# Mutating a minibinder against a response regulator

The target is a response regulator from Stutzerimonas nitrititolerans.

Target sequence: MTLYLPVDRAGSHRAEEAGDSDAKRILLVEDDQHLAVVAGDMLEMMGFDVSIAHSANEALQLINRLPRIDLLFSDIVMPGGTNGLELANHIRERRPELPILLASGFSNAQQKDALIYPLLDKPYTYEKLADALHELL

Starting binder: RRRRRRRIRRRILILNLRYLLFVLIRILERRAQDDDDDDDDDDDDDAALDEEIKRILEYIKEVAELMREEEDD

In silico complex, binder last:
């Protein structure tokens, strides 16, 4: 019997389609390499394609090379001079249609009132990340 | 079937745990990084970090209980 449905009935919104060319691509910007790997694994398990940058400059290079990015997901604070808010502002100016989600470190409470972007507090769970992305995509 | 859903849920729990552990490691590294100043035990930043550590440990305990429950033989 062909029961391919990995299904399981229950959540039929489950996206188990192995990624095809239509998977949305998230540009993940996270300076900590270990956190980037885990966040990337979360996003891939949700069905996204992921490109990872470890700095704002790397993110800018990737967004110029990749044919399609469907969402920017970036830390606010990154070493190296340019923070994620500056990155987000820069990208929004060039691509106002691109959704942007920022991740806030534990001690960055003073920035939250000035942000115009959706914000996800670190540490976040798979479920909270999925909910935030679902609102934006 | 039910085994696939259980495996997916277990993978999600493991991802959450991995993320929290790396956050914990980063917090501990930040706290241990330099403090060639006098360390004072009255430090609001340390209290906030301690609370986050406690929260992470409680989550680890909950994950362990959930994984034991999912072992139903």
């Amino acid at each position: 019997m062909t029961l391919y449905l990995p299904v399981d009935r229950a959540g039929s919104h489950r996206a188990e389609e192995a990624g095809d060319s239509d998977a949305k691509r998230i540009l993940l910007v996270e300076d900590d390499q270990h956190l980037a790997v885990v966040a990337g694994d979360m996003l891939e398990m949700m069905g996204f394609d992921v490109s990872i940058a470890h700095s704002a400059n790397e993110a800018l290079q990737l967004i110029n090379r990749l044919p399609r990015i469907d969402l920017l997901f970036s830390d606010i604070v990154m070493p190296g001079g340019t923070n994620g808010l500056e990155l987000a502002n820069h990208i929004r100016e060039r691509r106002p249609e691109l959704p942007i989600l920022l991740a806030s470190g534990f001690s960055n409470a003073q920035q939250k009132d000035a942000l115009i972007y959706p914000l996800l507090d670190k540490p976040y769970t798979y479920e909270k990340l999925a909910d935030a992305l679902h609102e934006l995509l | 079937r039910r085994r696939r859903r259980r495996r997916i849920r277990r993978r999600i729990l493991i991802l959450n745990l991995r993320y929290l552990l790396f956050v914990l490691i980063r917090i501990l590294e930040r706290r241990a990084q330099d403090d060639d100043d006098d360390d004072d035990d009255d430090d609001d930043d340390d209290a906030a970090l301690d609370e986050e550590i406690k929260r992470i440990l409680e989550y680890i305990k909950e994950v362990a209980e959930l994984m034991r429950e999912e072992e139903d033989d």

Every structure here is a model, and every statement about binding is a prediction computed from it rather than a measurement.

Step 1. R26K changes an arginine on the binder's first helix that forms salt bridges with target E30 and D31, close to the like charge of K122. The variant is predicted to bind about as tightly as the running best, here the starting design, and is not kept. The lysine gives up the bridges and rests against target D32, while binder V23 picks up target L35 and binder Y59 picks up T125. Those gains may offset the lost charge pairing.

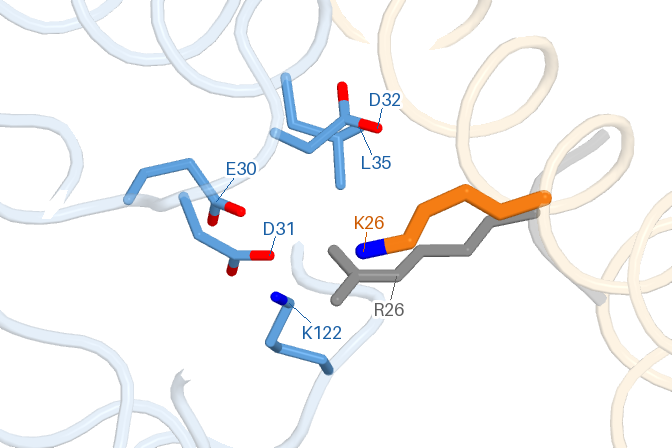
R26K beside target E30, D31, D32 and K122, with the old side chain gray, the new one orange and target residues blue. Here and below, any dashes link polar atoms that lie close in one sampled model; a bond that most other predictions lack is treated as absent in the text.

Step 2. R4A, V23I and L49I go in together. V23 sits against target P123, L49 on the second helix grazes target F106, and R4 has no lasting contact. Predicted affinity is maintained, so the starting design stays. The extra carbon of I23 reaches target L35 as well as P123, while A4 and I49 behave like their predecessors. Binder I8 also meets target L5, and R26 meets L35, but this added packing apparently counts for little.

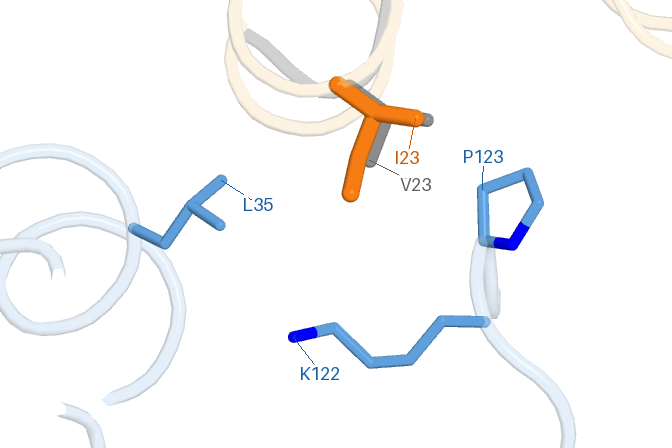
V23I with target L35, K122 and P123.

Step 3. Y19F, F22H and R26M run along one face of the first helix. Y19 lies among target L35, V38, M42, P123 and Y124, F22 covers H34, L35 and V38, and R26 pairs with E30 and D31. With these in place, the modeled binder appears to match the running best, and none is retained. F19 keeps the tyrosine's neighbors, suggesting that the ring does most of that packing. H22 leaves target V38 and hydrogen bonds to D32, and M26 lies against D32, L35 and F106, perhaps compensating for the salt bridges.

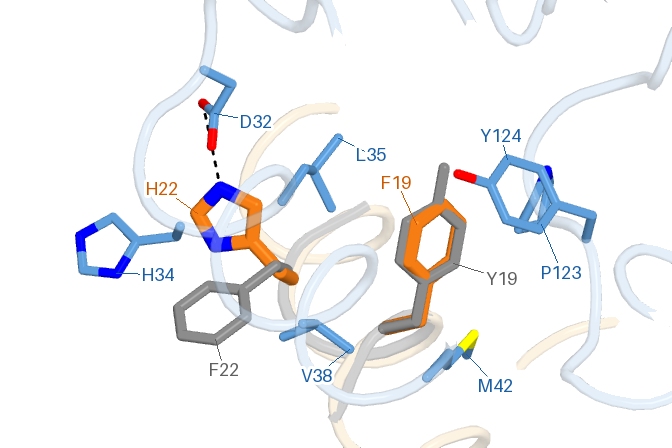
Y19F and F22H among target D32, H34, L35, V38, M42, P123 and Y124.

Step 4. R1H, L15M and R26D alter the binder's free first residue, a leucine lying on target D41, M42 and M45, and the arginine paired with E30 and D31. Introducing them is expected to leave binding intact, and the running best is unchanged. H1 stays clear of the target, and M15 keeps the leucine's partners. D26 loses the bridges and puts a negative charge near target D32. That ought to be unfavorable, so this acidic patch may contribute only modestly.

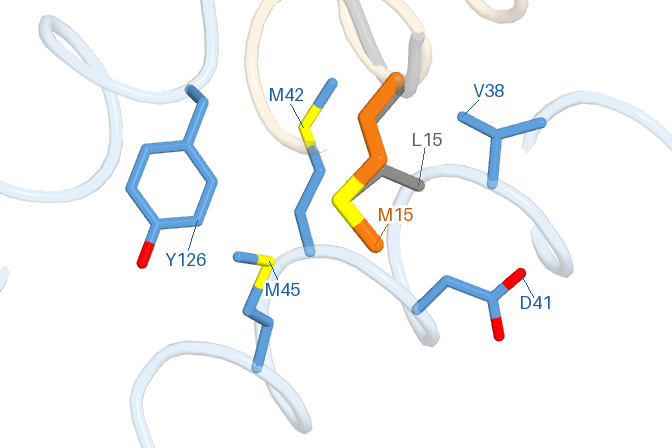
L15M with target D41, M42 and M45.

Step 5. A48Y replaces a second-helix alanine that only brushes target F106. When it is modeled, the complex is essentially unaffected, and the mutation is set aside. The tyrosine does settle against F106, a reasonable pairing of aromatic rings, but that contact alone seems to add little.

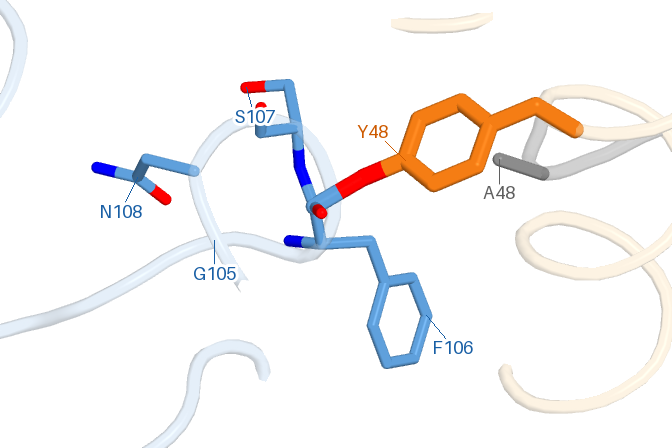
A48Y near target F106 and S107, with the old binder laid onto the new pose.

Step 6. L15R, R18Y and V23F all fall on the first helix. L15 touches target D41, M42 and M45, R18 lies over V38 and pairs with D41, and V23 touches P123. The computed complex holds about as tightly as the running best, which stays. R15 takes over the salt bridge to target D41 while Y18 keeps V38, so the charge pair has in effect moved by a helical turn. F23 spreads across target F106, K122 and P123, but binder I12 loses M45. The gains and losses plausibly cancel.

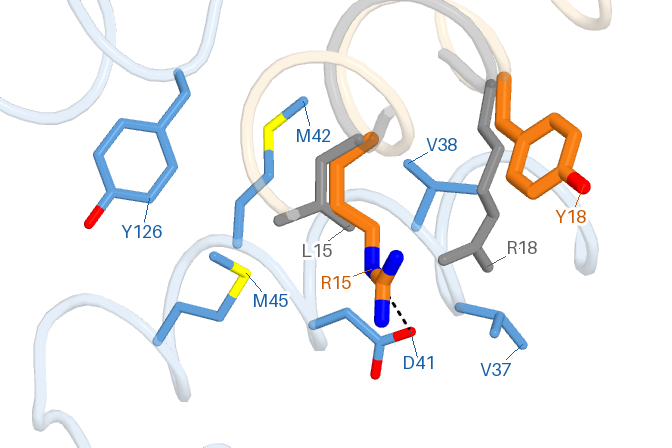
L15R and R18Y with target V38, D41, M42 and M45.

Step 7. F22L, A48Y and D73R change the ring covering target H34, L35 and V38, the alanine beside F106, and the binder's unengaged last residue. Predicted affinity increases, and this variant becomes the running best. L22 keeps target H34 and L35 but releases V38. Y48 lies against F106 and now hydrogen bonds to the backbone of target S107, binder Y59 gains P123, and R73 has no steady partner. A48Y was neutral alone, so the gain presumably needs at least one of the other mutations, though I cannot say which.

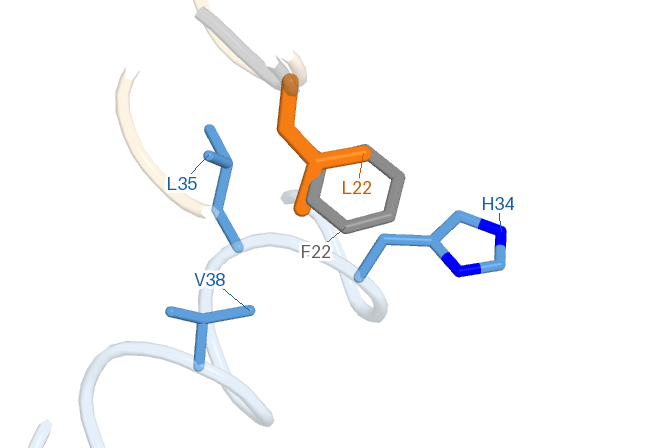
F22L with target H34, L35 and V38.

Step 8. I12V, N16K and Y48F each replace an interface residue. I12 touches target M45 and Y126, N16 rests on T125 and hydrogen bonds to E127 and the Y126 backbone, and Y48 engages F106 and S107. With these in place, the binder is predicted to fall far short of the running best, and they are dropped. The model cannot place the binder reliably, so there are no new contacts to read. A long lysine may be unable to reproduce the asparagine's hydrogen bonds, but the smaller valine and the missing hydroxyl could also matter.

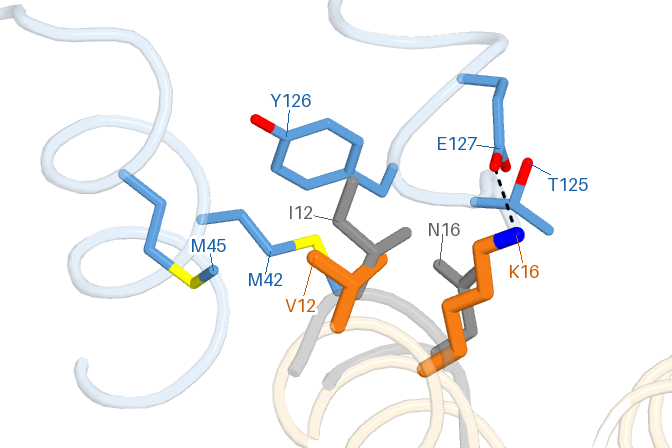
N16K and I12V with target M45, T125, Y126 and E127.

Step 9. R11W, I12L and R30L are all first-helix mutations. R11 leans on target M45, I12 on M45 and Y126, and R30 has no stable contact. Introducing them is expected to lower binding sharply, so they are discarded. W11 still touches M45, L12 adds target M42, L30 stays free, and binder N16 gains packing against Y126. Binder R18, however, loses its salt bridge to D41. That could signal a disturbed fit, but the contacts do not explain so large a drop.

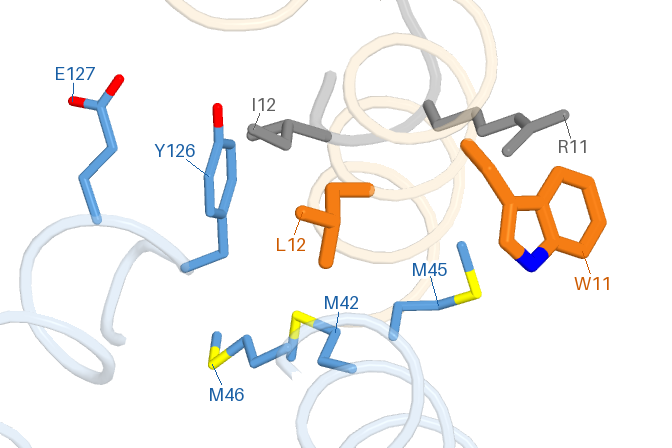
I12L and R11W with target M42, M45 and Y126.

Step 10. E62I swaps a second-helix glutamate that has no regular partner on the target. In the model, the stability of the complex is about the same, and the mutation is not adopted. The isoleucine makes no lasting contact either, which probably explains why removing the charge matters so little.

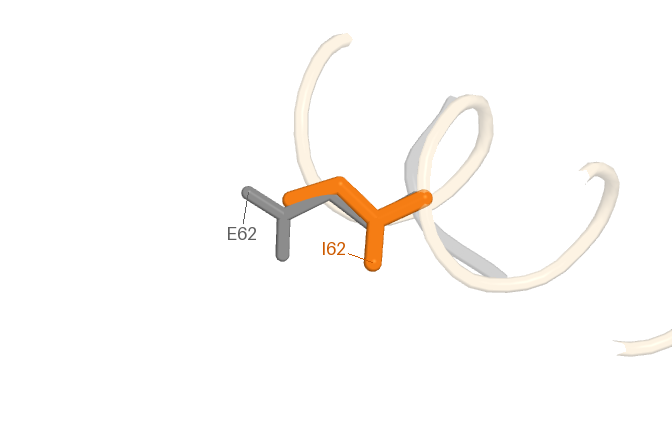
E62I, with no target residue close enough to be drawn.

Step 11. Y59E replaces a second-helix tyrosine that lies against target P123 and hydrogen bonds to K128. The variant is predicted to bind more tightly than the running best and takes its place. E59 only skims P123, while binder V23 gains target F106. Removing the bulky ring may let the helices settle differently, and a negative charge may suit the neighborhood of K128, although no salt bridge appears.

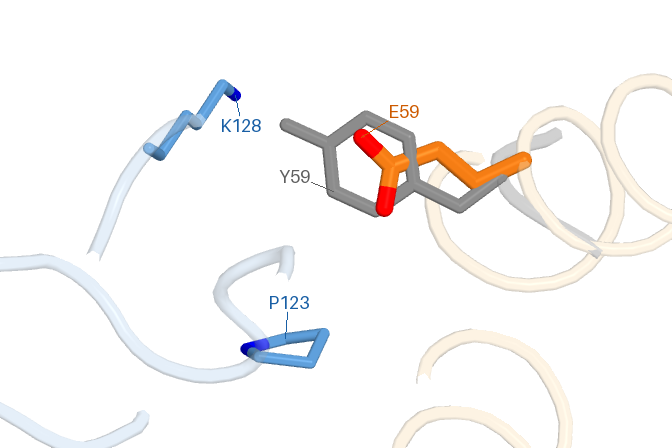
Y59E with target P123 and K128.

Step 12. L20M, E59D and E62I change a first-helix leucine resting on target P123, the glutamate skimming that same proline, and a glutamate outside the interface. Computed affinity increases, and all three are carried forward. M20 stays on P123, neither D59 nor I62 holds a contact, and binder R26 regains a salt bridge to target D31. The flexible methionine may fit the proline better, or the shorter acid may make room. E62I did little alone, but the contributions here cannot be separated.

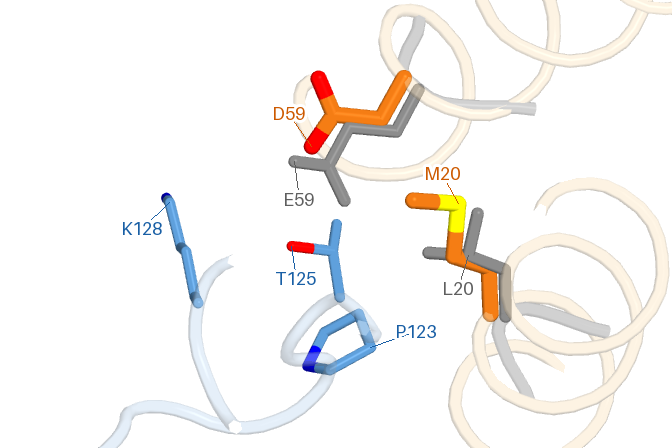
L20M and E59D with target P123, T125 and K128.

Step 13. L22Y, E58R and E70L replace the leucine on target H34 and L35 and two second-helix glutamates with no steady contacts. When they are modeled, the complex is strongly destabilized, and the running best stands. Y22 keeps both partners and adds target V38, while R58 and L70 remain off the interface. Binder I56 loses its contact with target P123, which hints at a shift of the second helix rather than a poor fit for the tyrosine.

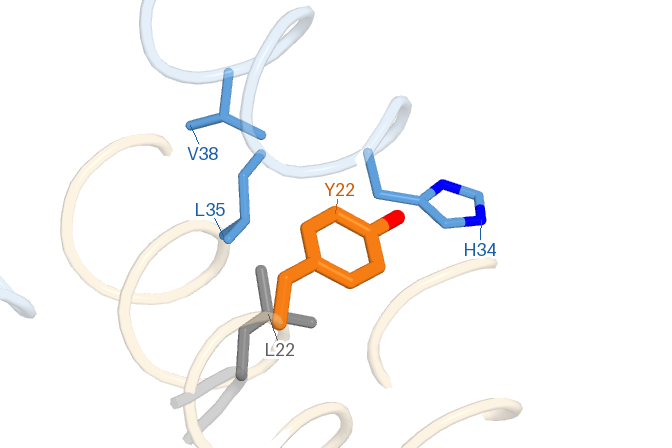
L22Y with target H34, L35 and V38.

Step 14. I12Y, L22V and R30L span the first helix. I12 contacts target M45 and Y126, L22 contacts H34 and L35, and R30 just reaches S107. The variant is predicted to bind far less tightly than the running best and is rejected. Yet Y12 keeps its neighbors and adds a hydrogen bond to target E127, V22 retains H34 and L35, and L30 finds F106, so the contacts offer no explanation. As in step 9, both I12 and R30 are replaced, and either could be the sensitive position.

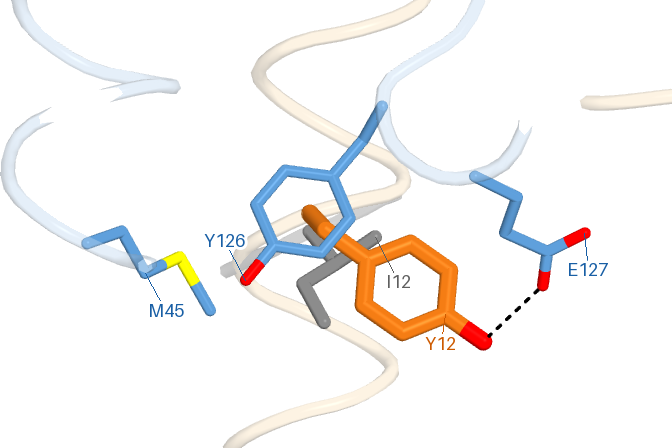
I12Y with target M45, Y126 and E127.

Step 15. I12Y, R18I and R26Y remove the isoleucine on target M45 and Y126, the arginine on V38 and D41, and the arginine paired with E30 and D31. With these in place, the modeled binder appears to underperform the running best by a wide margin, and none is kept. No trustworthy bound arrangement emerges. Losing both arginines against an acidic surface could be costly, as could a large ring at position 12, and this step cannot distinguish the two.

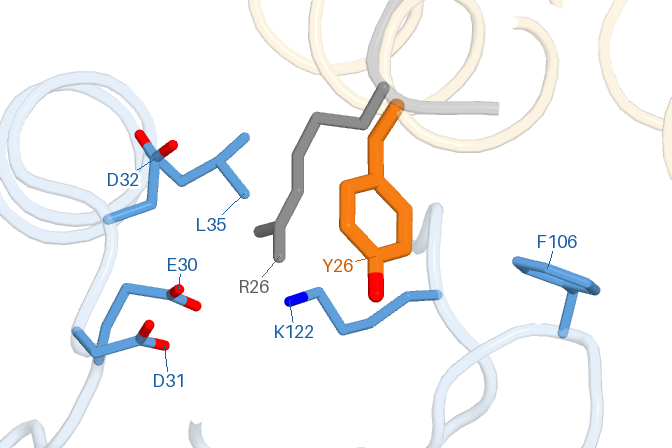
R26Y with target E30, D31, D32, F106 and K122.

Step 16. R18L, L22Y and E58R change the arginine that covers target V38 and pairs with D41, the leucine on H34 and L35, and an unengaged glutamate. Introducing them is predicted to preserve binding without improving it, so the running best remains. L18 has no salt bridge and hardly reaches V38, Y22 extends onto V38, R58 stays free, and binder I8 loses target M45. The bridge to D41 seems dispensable here, perhaps because the tyrosine supplies packing nearby.

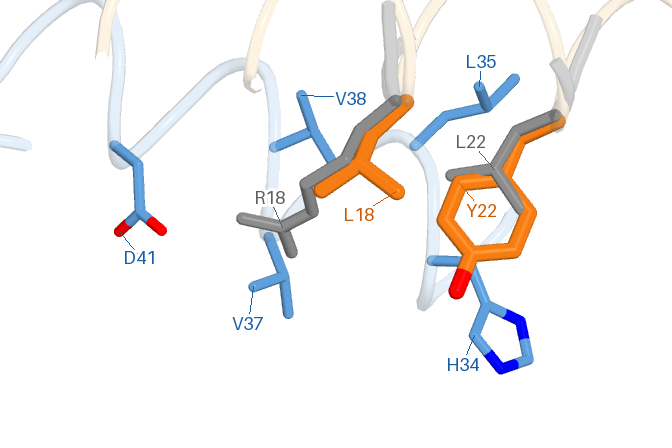
L22Y and R18L with target H34, L35, V38 and D41.

Step 17. E70L alone changes a glutamate late in the second helix that makes no lasting contact with the target. The modeled complex is greatly destabilized, and the glutamate stays. L70 does not engage the target either, but binder I56 again comes off P123. This mutation is therefore enough to account for the drop in step 13, especially as L22Y and E58R are tolerated in step 16. The effect is presumably indirect, with a new hydrophobic side chain altering how the second helix sits.

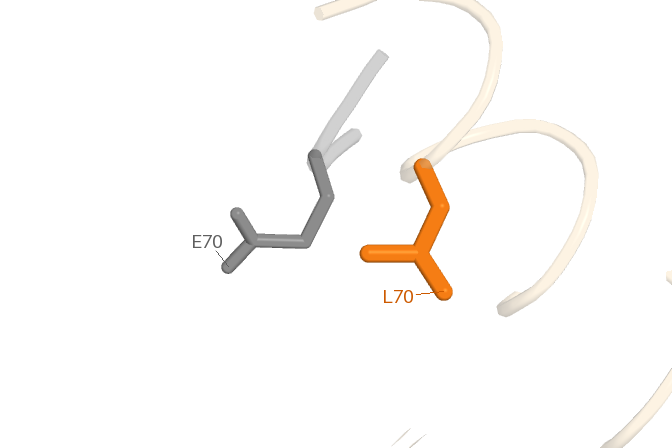
E70L, with the old binder laid onto the new pose and no target residue near enough to be drawn.

Step 18. L15M, N16D and E58R replace the leucine on target D41 and M42, the asparagine engaging T125, E127 and the Y126 backbone, and a glutamate away from the interface. The variant is computed to bind about as tightly as the running best and is not taken forward. D16 keeps T125 and the backbone hydrogen bond but loses the bond to E127, as expected of a carboxylate with no hydrogen to donate. M15 adds target M45 and Y126, possibly making up the difference, and R58 remains free.

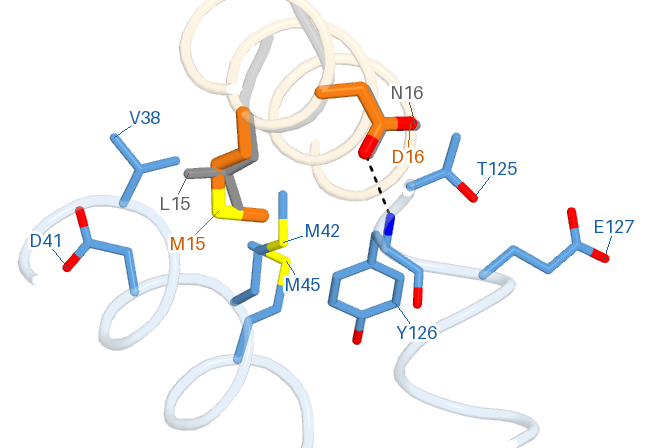
L15M and N16D with target D41, M42, M45, T125, Y126 and E127.

The best design overall is the one from step 12, which differs from the start by L20M, F22L, A48Y, Y59D, E62I and D73R. It is predicted to bind far better than the starting design, and its interface is modeled with confidence.

Final binder: RRRRRRRIRRRILILNLRYMLLVLIRILERRAQDDDDDDDDDDDDDAYLDEEIKRILEDIKIVAELMREEEDR

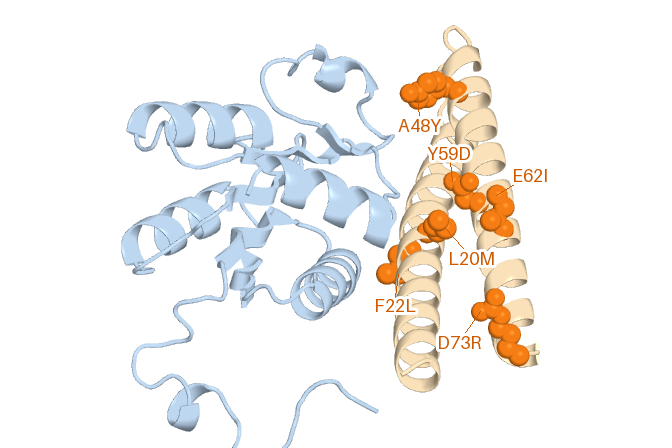
The whole final complex, with the target pale blue, the binder pale orange and the side chains that differ from the start as orange spheres.

The predictions favor a binder whose first helix lays a hydrophobic face across target L35, V38, M42, M45 and P123. At its center is an aromatic ring at binder position 19, either tyrosine or phenylalanine. Around it, the best design uses I8, I12, L15, M20, L22 and V23, with I27 on target F106 and second-helix E52 and I56 on F106 and P123. Position 16 appears to suit a short side chain that accepts a hydrogen bond from the target's Y126 backbone. Binder R18 and R26 complement target D41, E30 and D31, although each can be replaced in some combinations. At position 59, glutamate is predicted to beat tyrosine, and the best design carries aspartate.

The models argue most clearly against leucine in place of binder E70, even though it lies off the interface. Every variant that replaces I12 is also predicted to bind much worse, as are those carrying N16K or R30L or lacking both bridging arginines, but none of these changes is tested alone. Extra contacts do not reliably improve predicted binding, so the safer course is to preserve the packing of the first helix and the seating of the second.